User: What surface does this minibinder cover on its target, a DUF397 domain-containing protein from Streptomyces?

Target sequence: MAHERFHQGDGSARYEGPATVVFPDGREAAVIASLMLRLDPSTVPDFSYDRHSTWGGSLTLAGDDEVDLFDAAPGILRLPDGRVGSFMATSGPREAGCSGLGPAPFGQAWDH

Starting binder: MTREERLYVKMARFANLAIKRGIPLEQAEANFSPENREILEGGFDLARKYDVDELSDEEALRLSDEAVRRRRAQ

The two are predicted to dock like this:
Amino acid sequence: MAHERFHQGDGSARYEGPATVVFPDGREAAVIASLMLRLDPSTVPDFSYDRHSTWGGSLTLAGDDEVDLFDAAPGILRLPDGRVGSFMATSGPREAGCSGLGPAPFGQAWDH
Amino acid sequence: MTREERLYVKMARFANLAIKRGIPLEQAEANFSPENREILEGGFDLARKYDVDELSDEEALRLSDEAVRRRRAQ
Repeated sequence: MAHERFHQGDGSARYEGPATVVFPDGREAAVIASLMLRLDPSTVPDFSYDRHSTWGGSLTLAGDDEVDLFDAAPGILRLPDGRVGSFMATSGPREAGCSGLGPAPFGQAWDH
Repeated sequence: MTREERLYVKMARFANLAIKRGIPLEQAEANFSPENREILEGGFDLARKYDVDELSDEEALRLSDEAVRRRRAQ
């Protein structure tokens, strides 16, 4: 079951649920993601959501695919609603740290 | 190519993407260990000079390794 939570006032969000990793060669793998988004606009002049948000967490292969998550370099993480984000996997093969780049594929856009 | 060598190439390509998107180094490296930050910083040095997407993996590895060695020598 996919869950997305907001903590109003601090801009953070979490996502725990299914996702798809799209590898550079176009292969796809189902994962379970556990992700956190942090925003801290008060410490950054000229805050930009897509340049100043920090997101990441962990990914675990959901099936028995013979892929190595380390090959997501950079990869695309796609959530069930179609939102996407760029990331790099830092480990593998079946469990990986996930370091996001640019806007998170979860949470609300920050309009401040 | 070994996993460690692949990490160098991955970091260079990640840095290249960050530069194309205007994402500062501090944000791009926020979730990395200190060791991995050093590799990413070398990747940024490389990606400021070259479009890493136009390099082969072997070229990216060589230039990234050189950039990291240069940083360590300072």

Advisor: It covers a patch of strands and loops with a short helix alongside. The target offers hydrophobic side chains at F70, M88 and L101, acidic ones at D68 and D71, and a stretch running from R51 to W55. The binder faces these mainly with its first helix, plus part of its second helix and nearby loops. All structures and effects here are computed, with nothing measured in a lab.

Each variant is compared with the template, meaning the best design so far.

User: What does K10->I, in the binder's first helix, do?

Advisor: Predicted affinity decreases sharply. K10 hydrogen-bonds to the backbone of target F70 and A89 while lying against F70, A73 and M88. Isoleucine is hydrophobic but has no amine for those bonds, which may be why the variant has no reliable docking position.

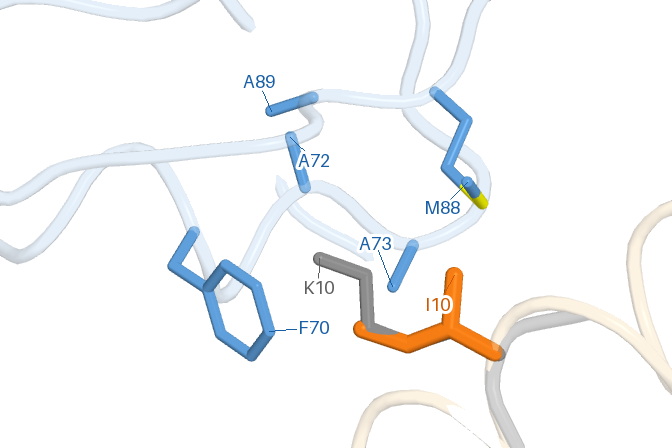
K10->I near target F70, A73, M88 and A89, with the old side chain gray, the new one orange and target residues blue. Here and below, any dashes link polar atoms that lie close in one sampled model; the text counts only contacts that most of the models share.

User: What about A18->E, farther along that helix?

Advisor: The modelled interaction gets stronger, and this variant becomes the template. A18 rests on target L101, whereas glutamate only grazes G100. Binder L7 gains contact with target T90, while binder M11, L17 and I23 lose contact with M88, P74 and L101, respectively. The binder seems to settle differently, but these contacts do not explain the gain.

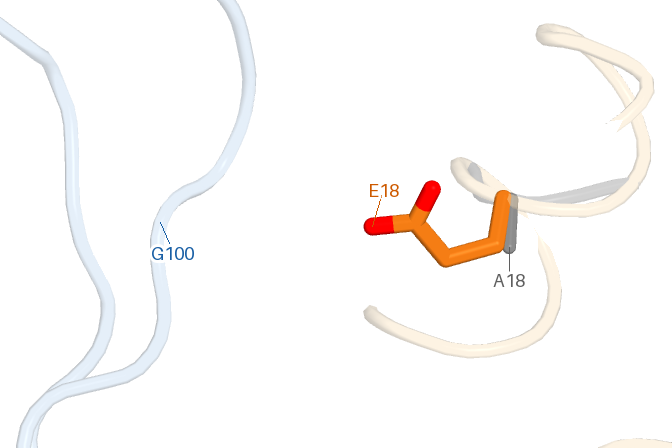
A18->E beside target G100.

User: How does E26->D in the second helix fare?

Advisor: It is predicted to impair binding, so E26 stays. Neither residue has a lasting contact with the target. Aspartate keeps the charge but generally suits helices less well, so the cost may lie within the binder.

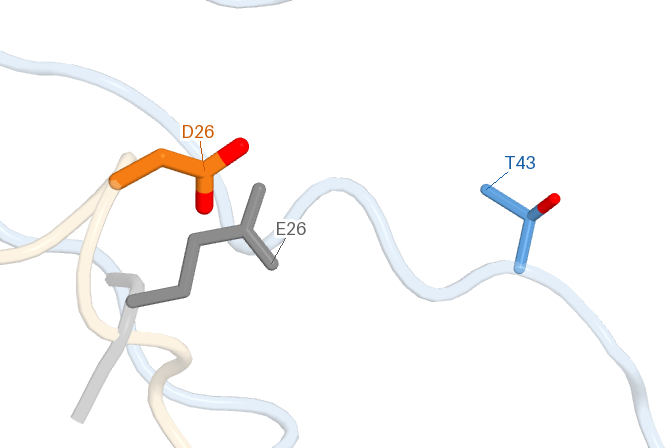
E26->D with target T43.

User: And L7->F in the first helix?

Advisor: Predicted affinity is much lower. L7 fits against target F70 and T90, and with phenylalanine the binder cannot be placed with confidence. Both side chains are hydrophobic, so the larger, rigid ring probably has the wrong shape for this space.

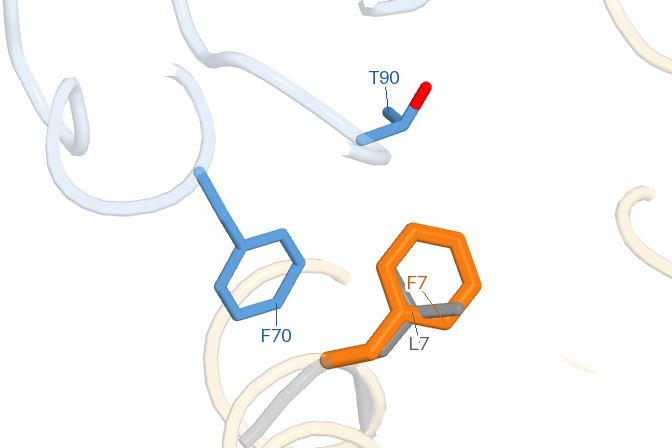
L7->F beside target F70 and T90.

User: What happens with R21->Q, at the end of that helix?

Advisor: The modelled interaction gets weaker. In the current template, R21 hydrogen-bonds to the backbone of target S53, while the shorter glutamine merely brushes R51. Binder R3 gains a bond to the backbone of target G92, apparently too little to make up for the lost reach.

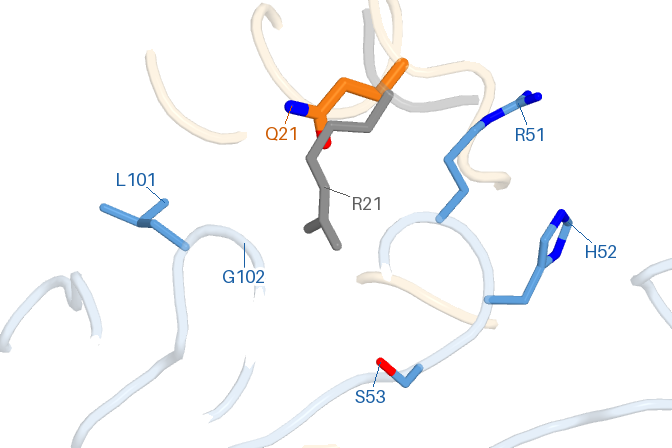
R21->Q near target R51, H52 and S53.

User: What does E18->Y do?

Advisor: Predicted affinity decreases, and the template keeps glutamate. E18 has only a glancing contact with target G100, and tyrosine skims G100 and L101. The ring finds no substantial packing, although such faint contacts leave the preference for glutamate unexplained.

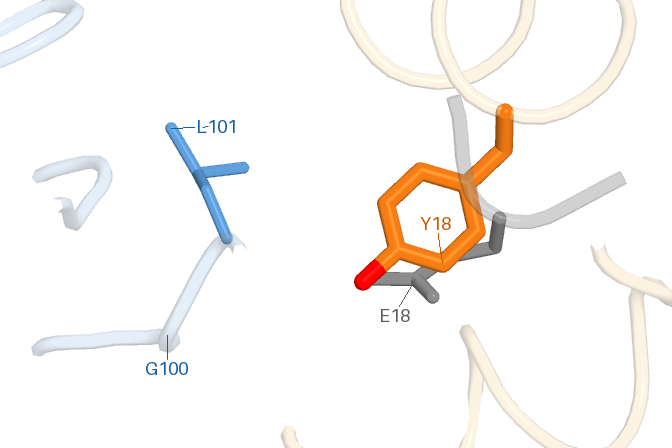
E18->Y beside target G100 and L101.

User: How about R3->V, near the binder's N-terminus?

Advisor: This mutation is predicted to impair binding severely. R3 forms a salt bridge with target D68 and leans on F70. Valine has neither the charge nor the length to do both, a likely reason that no dependable complex emerges.

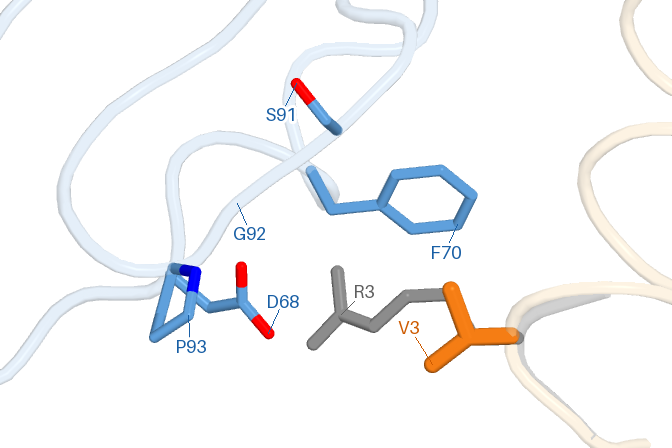
R3->V near target D68, F70 and G92.

User: And R3->T?

Advisor: Predicted affinity is again far lower, with the binder's position uncertain. Threonine offers a hydroxyl, but is as short as valine and cannot form the salt bridge to target D68. Together, the two variants suggest a need for reach and positive charge.

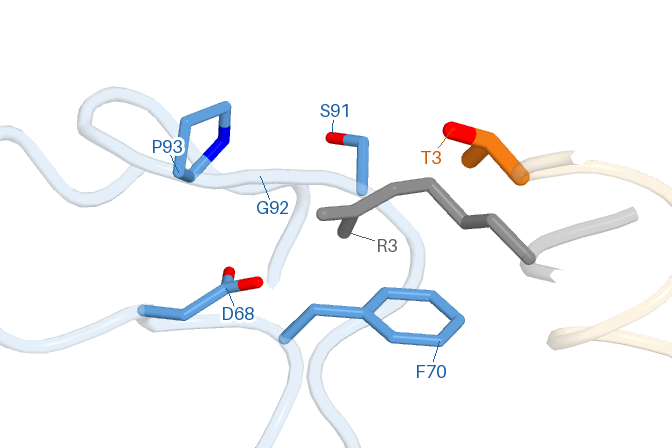
R3->T near target D68, F70 and G92.

User: What is the effect of K10->D?

Advisor: The modelled interaction gets much weaker, and no convincing arrangement is found. Lysine donates hydrogen bonds to the backbone of target F70 and A89. Aspartate would instead bring a negative charge toward backbone oxygens, and it lacks the long carbon chain that rests on M88.

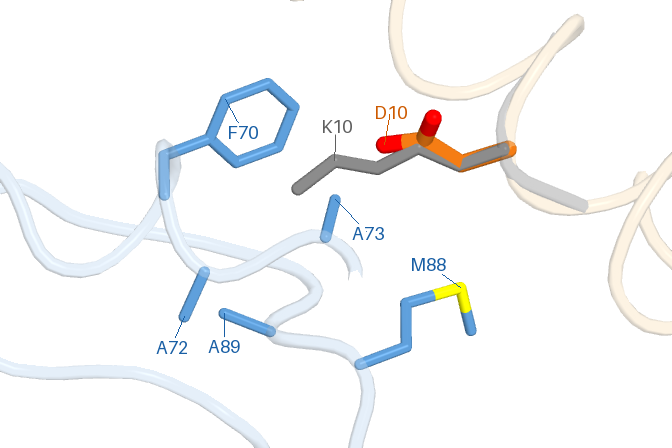
K10->D near target F70, A73, M88 and A89.

User: And K10->N?

Advisor: Predicted affinity decreases steeply here too, with no trustworthy docking. Asparagine can donate hydrogen bonds, but is probably too short to reach target F70 and A89 as lysine does. Hydrophobic, acidic and neutral polar replacements all point to the value of a long chain tipped with an amine.

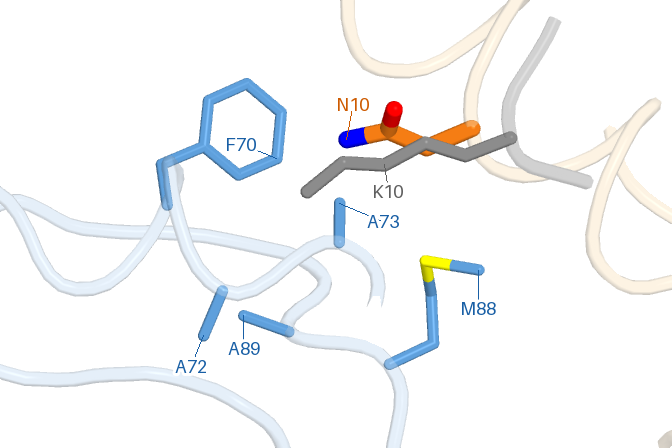
K10->N near target F70, A73, M88 and A89.

User: What does L61->Y, in the fourth helix, do?

Advisor: It is predicted to improve binding, and Y61 joins E18 in the template. Neither leucine nor tyrosine makes steady contact with the target. An effect on the binder's own packing is possible, but the interface offers no direct explanation.

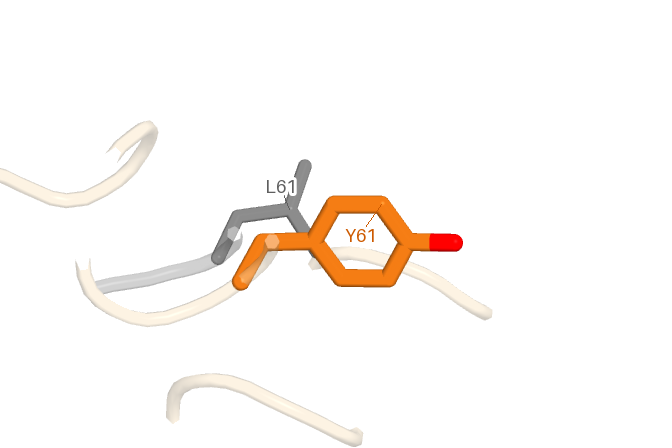
L61->Y, with no target residue close enough to draw.

User: How does R21->W fare?

Advisor: Predicted affinity is far lower. In this template, R21 hydrogen-bonds to the backbone of target R51 and S53. With tryptophan, the binder has no well-defined placement, perhaps because a broad, stiff ring cannot follow the path of a slender arginine.

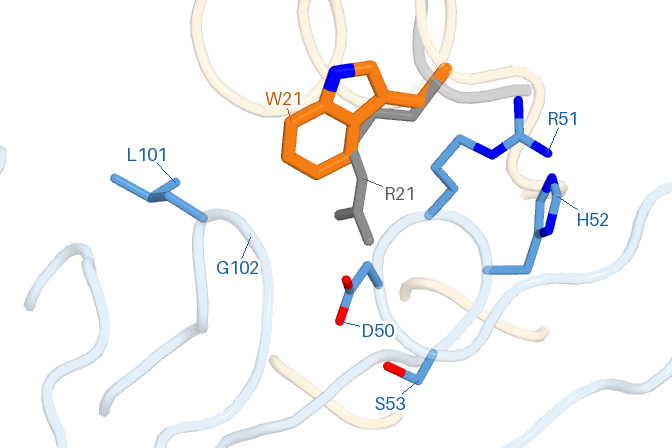
R21->W near target R51, S53 and L101.

User: What about N31->A, in the loop after the second helix?

Advisor: The modelled interaction gets markedly weaker. N31 now hydrogen-bonds to target R38 and sits against G56, both in strands. Alanine removes the amide, and no reliable complex is predicted, suggesting that this polar contact helps hold the loop on the target.

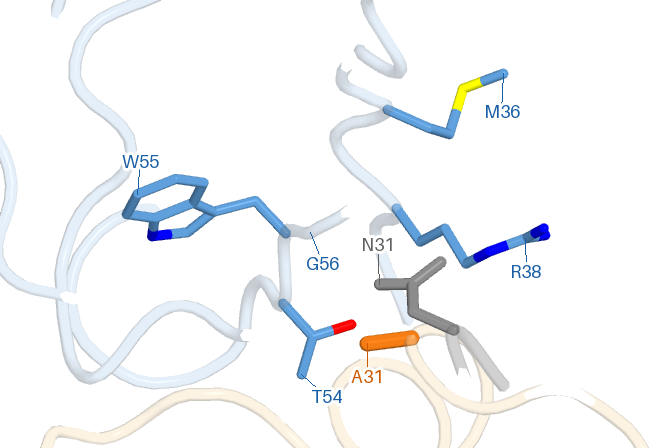
N31->A near target R38, T54, W55 and G56.

User: And L17->E in the first helix?

Advisor: Predicted affinity increases, so E17 is carried forward with E18 and Y61. Leucine packs against target L101, which glutamate hardly reaches. Elsewhere, binder N31 gains hydrogen bonds to T54 and the W55 backbone, and packs against W55. Binder R21 gives up its bonds to R51 and S53, and binder I23 leaves H52. The benefit may come from this shift toward N31.

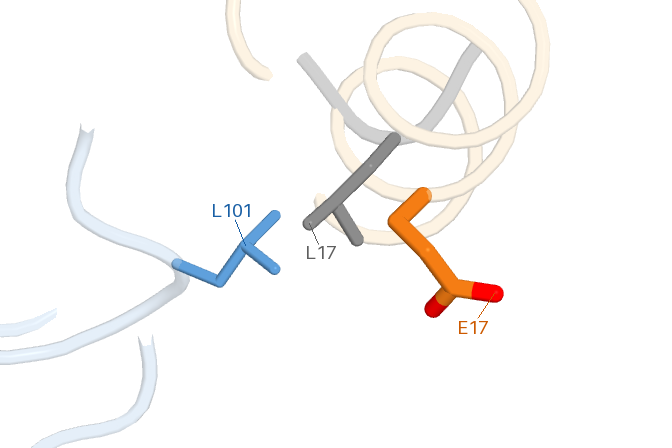
L17->E beside target L101.

User: What happens with N36->R in the third helix?

Advisor: It is predicted to impair binding heavily. N36 makes only slight contact with target T90, yet arginine leaves the docking unresolved. A longer, charged side chain might crowd the interface, though so faint a starting contact cannot establish the cause.

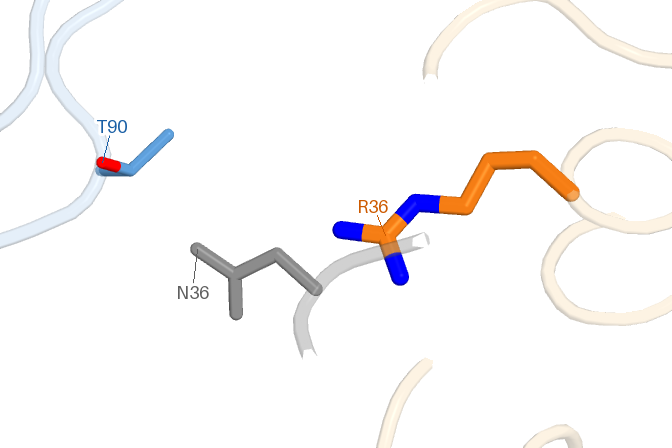
N36->R beside target T90.

User: How about R13->K in the first helix?

Advisor: Predicted affinity is essentially unchanged, and the template keeps R13. Both residues are long and positive, and neither engages the target consistently. Binder N31 loses its bond to the backbone of target W55, with no evident cost.

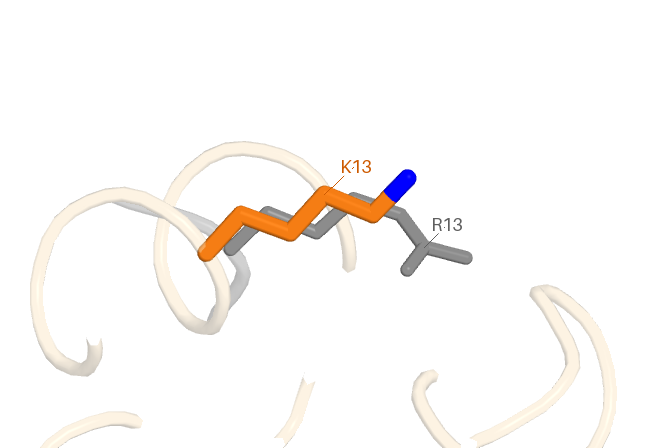
R13->K, with no target residue close enough to draw.

User: What does R21->M do?

Advisor: The modelled interaction stays about the same, so R21 remains. In this template, arginine simply lies against target G102, and methionine lies against L101 and G102. A long, flexible chain seems sufficient here, although glutamine and tryptophan were compared in templates where R21 made hydrogen bonds. Binder N31 also loses its bonds to target R38 and T54, so those individual bonds appear dispensable.

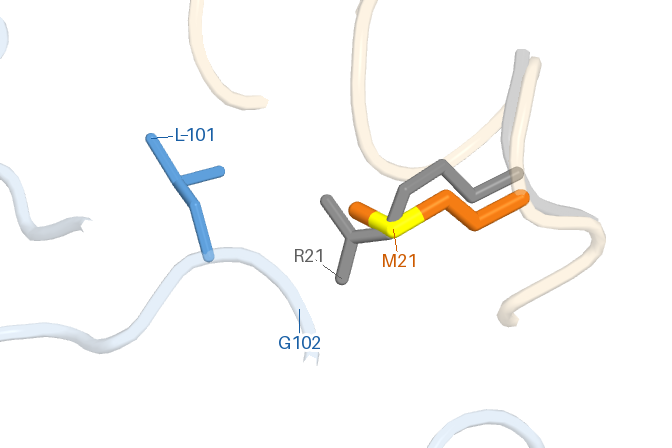
R21->M beside target L101 and G102.

User: And E18->A?

Advisor: Predicted affinity decreases greatly, so E18 stays. Glutamate skims target G100 and L101, and alanine only L101, but the surrounding contacts shift. Binder R21 bonds to the L101 backbone, I23 meets L101, and A30 meets T54. Meanwhile, binder L7, F14 and N31 lose their packing against target T90, S99 and W55, respectively. Glutamate may therefore act indirectly, through how the whole binder sits.

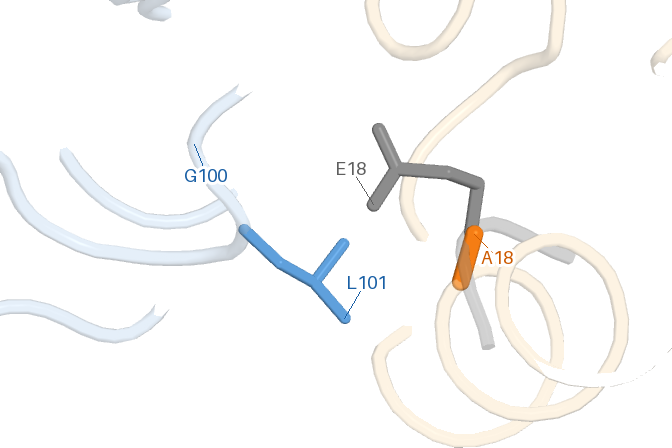
E18->A beside target G100 and L101.

User: Which design comes out best overall?

Advisor: The template carrying A18->E, L61->Y and L17->E. Its predicted affinity is much higher than that of the starting binder, and its interface is modelled with confidence.

Final binder: MTREERLYVKMARFANEEIKRGIPLEQAEANFSPENREILEGGFDLARKYDVDELSDEEAYRLSDEAVRRRRAQ

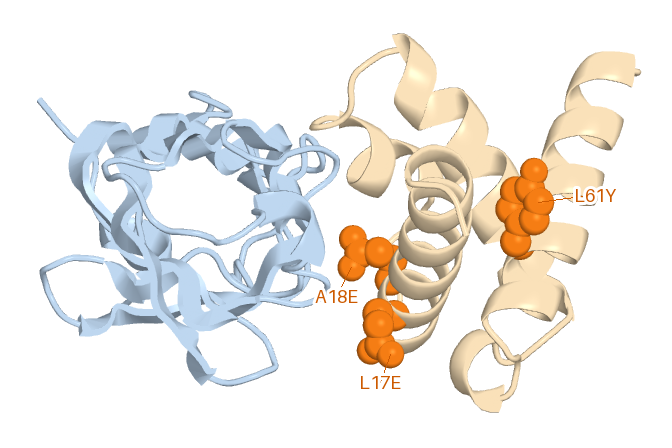
The final complex, with the target pale blue, the binder pale orange and side chains that differ from the start as orange spheres.

User: What does this target want from a binder?

Advisor: The predictions favor long, positive side chains around target F70: binder R3 pairs with D68, and K10 reaches the backbone of F70 and A89. They favor leucine at binder position 7, against F70 and T90, and asparagine at 31, against the target's R38 and T54 to G56. Binder R6 pairs with D71, M11 and F32 cover M88, F14 spans M88, S99 and L101, and Q27 meets T54, though no variant tests those positions.

At the edge near target L101, the predictions prefer glutamate at binder positions 17 and 18, despite little direct contact, and accept arginine or methionine at 21. Away from the interface, they favor tyrosine at 61 and glutamate over aspartate at 26. They argue against shortening R3, K10 or N31, placing aromatic rings at 7, 18 or 21, and putting arginine at 36.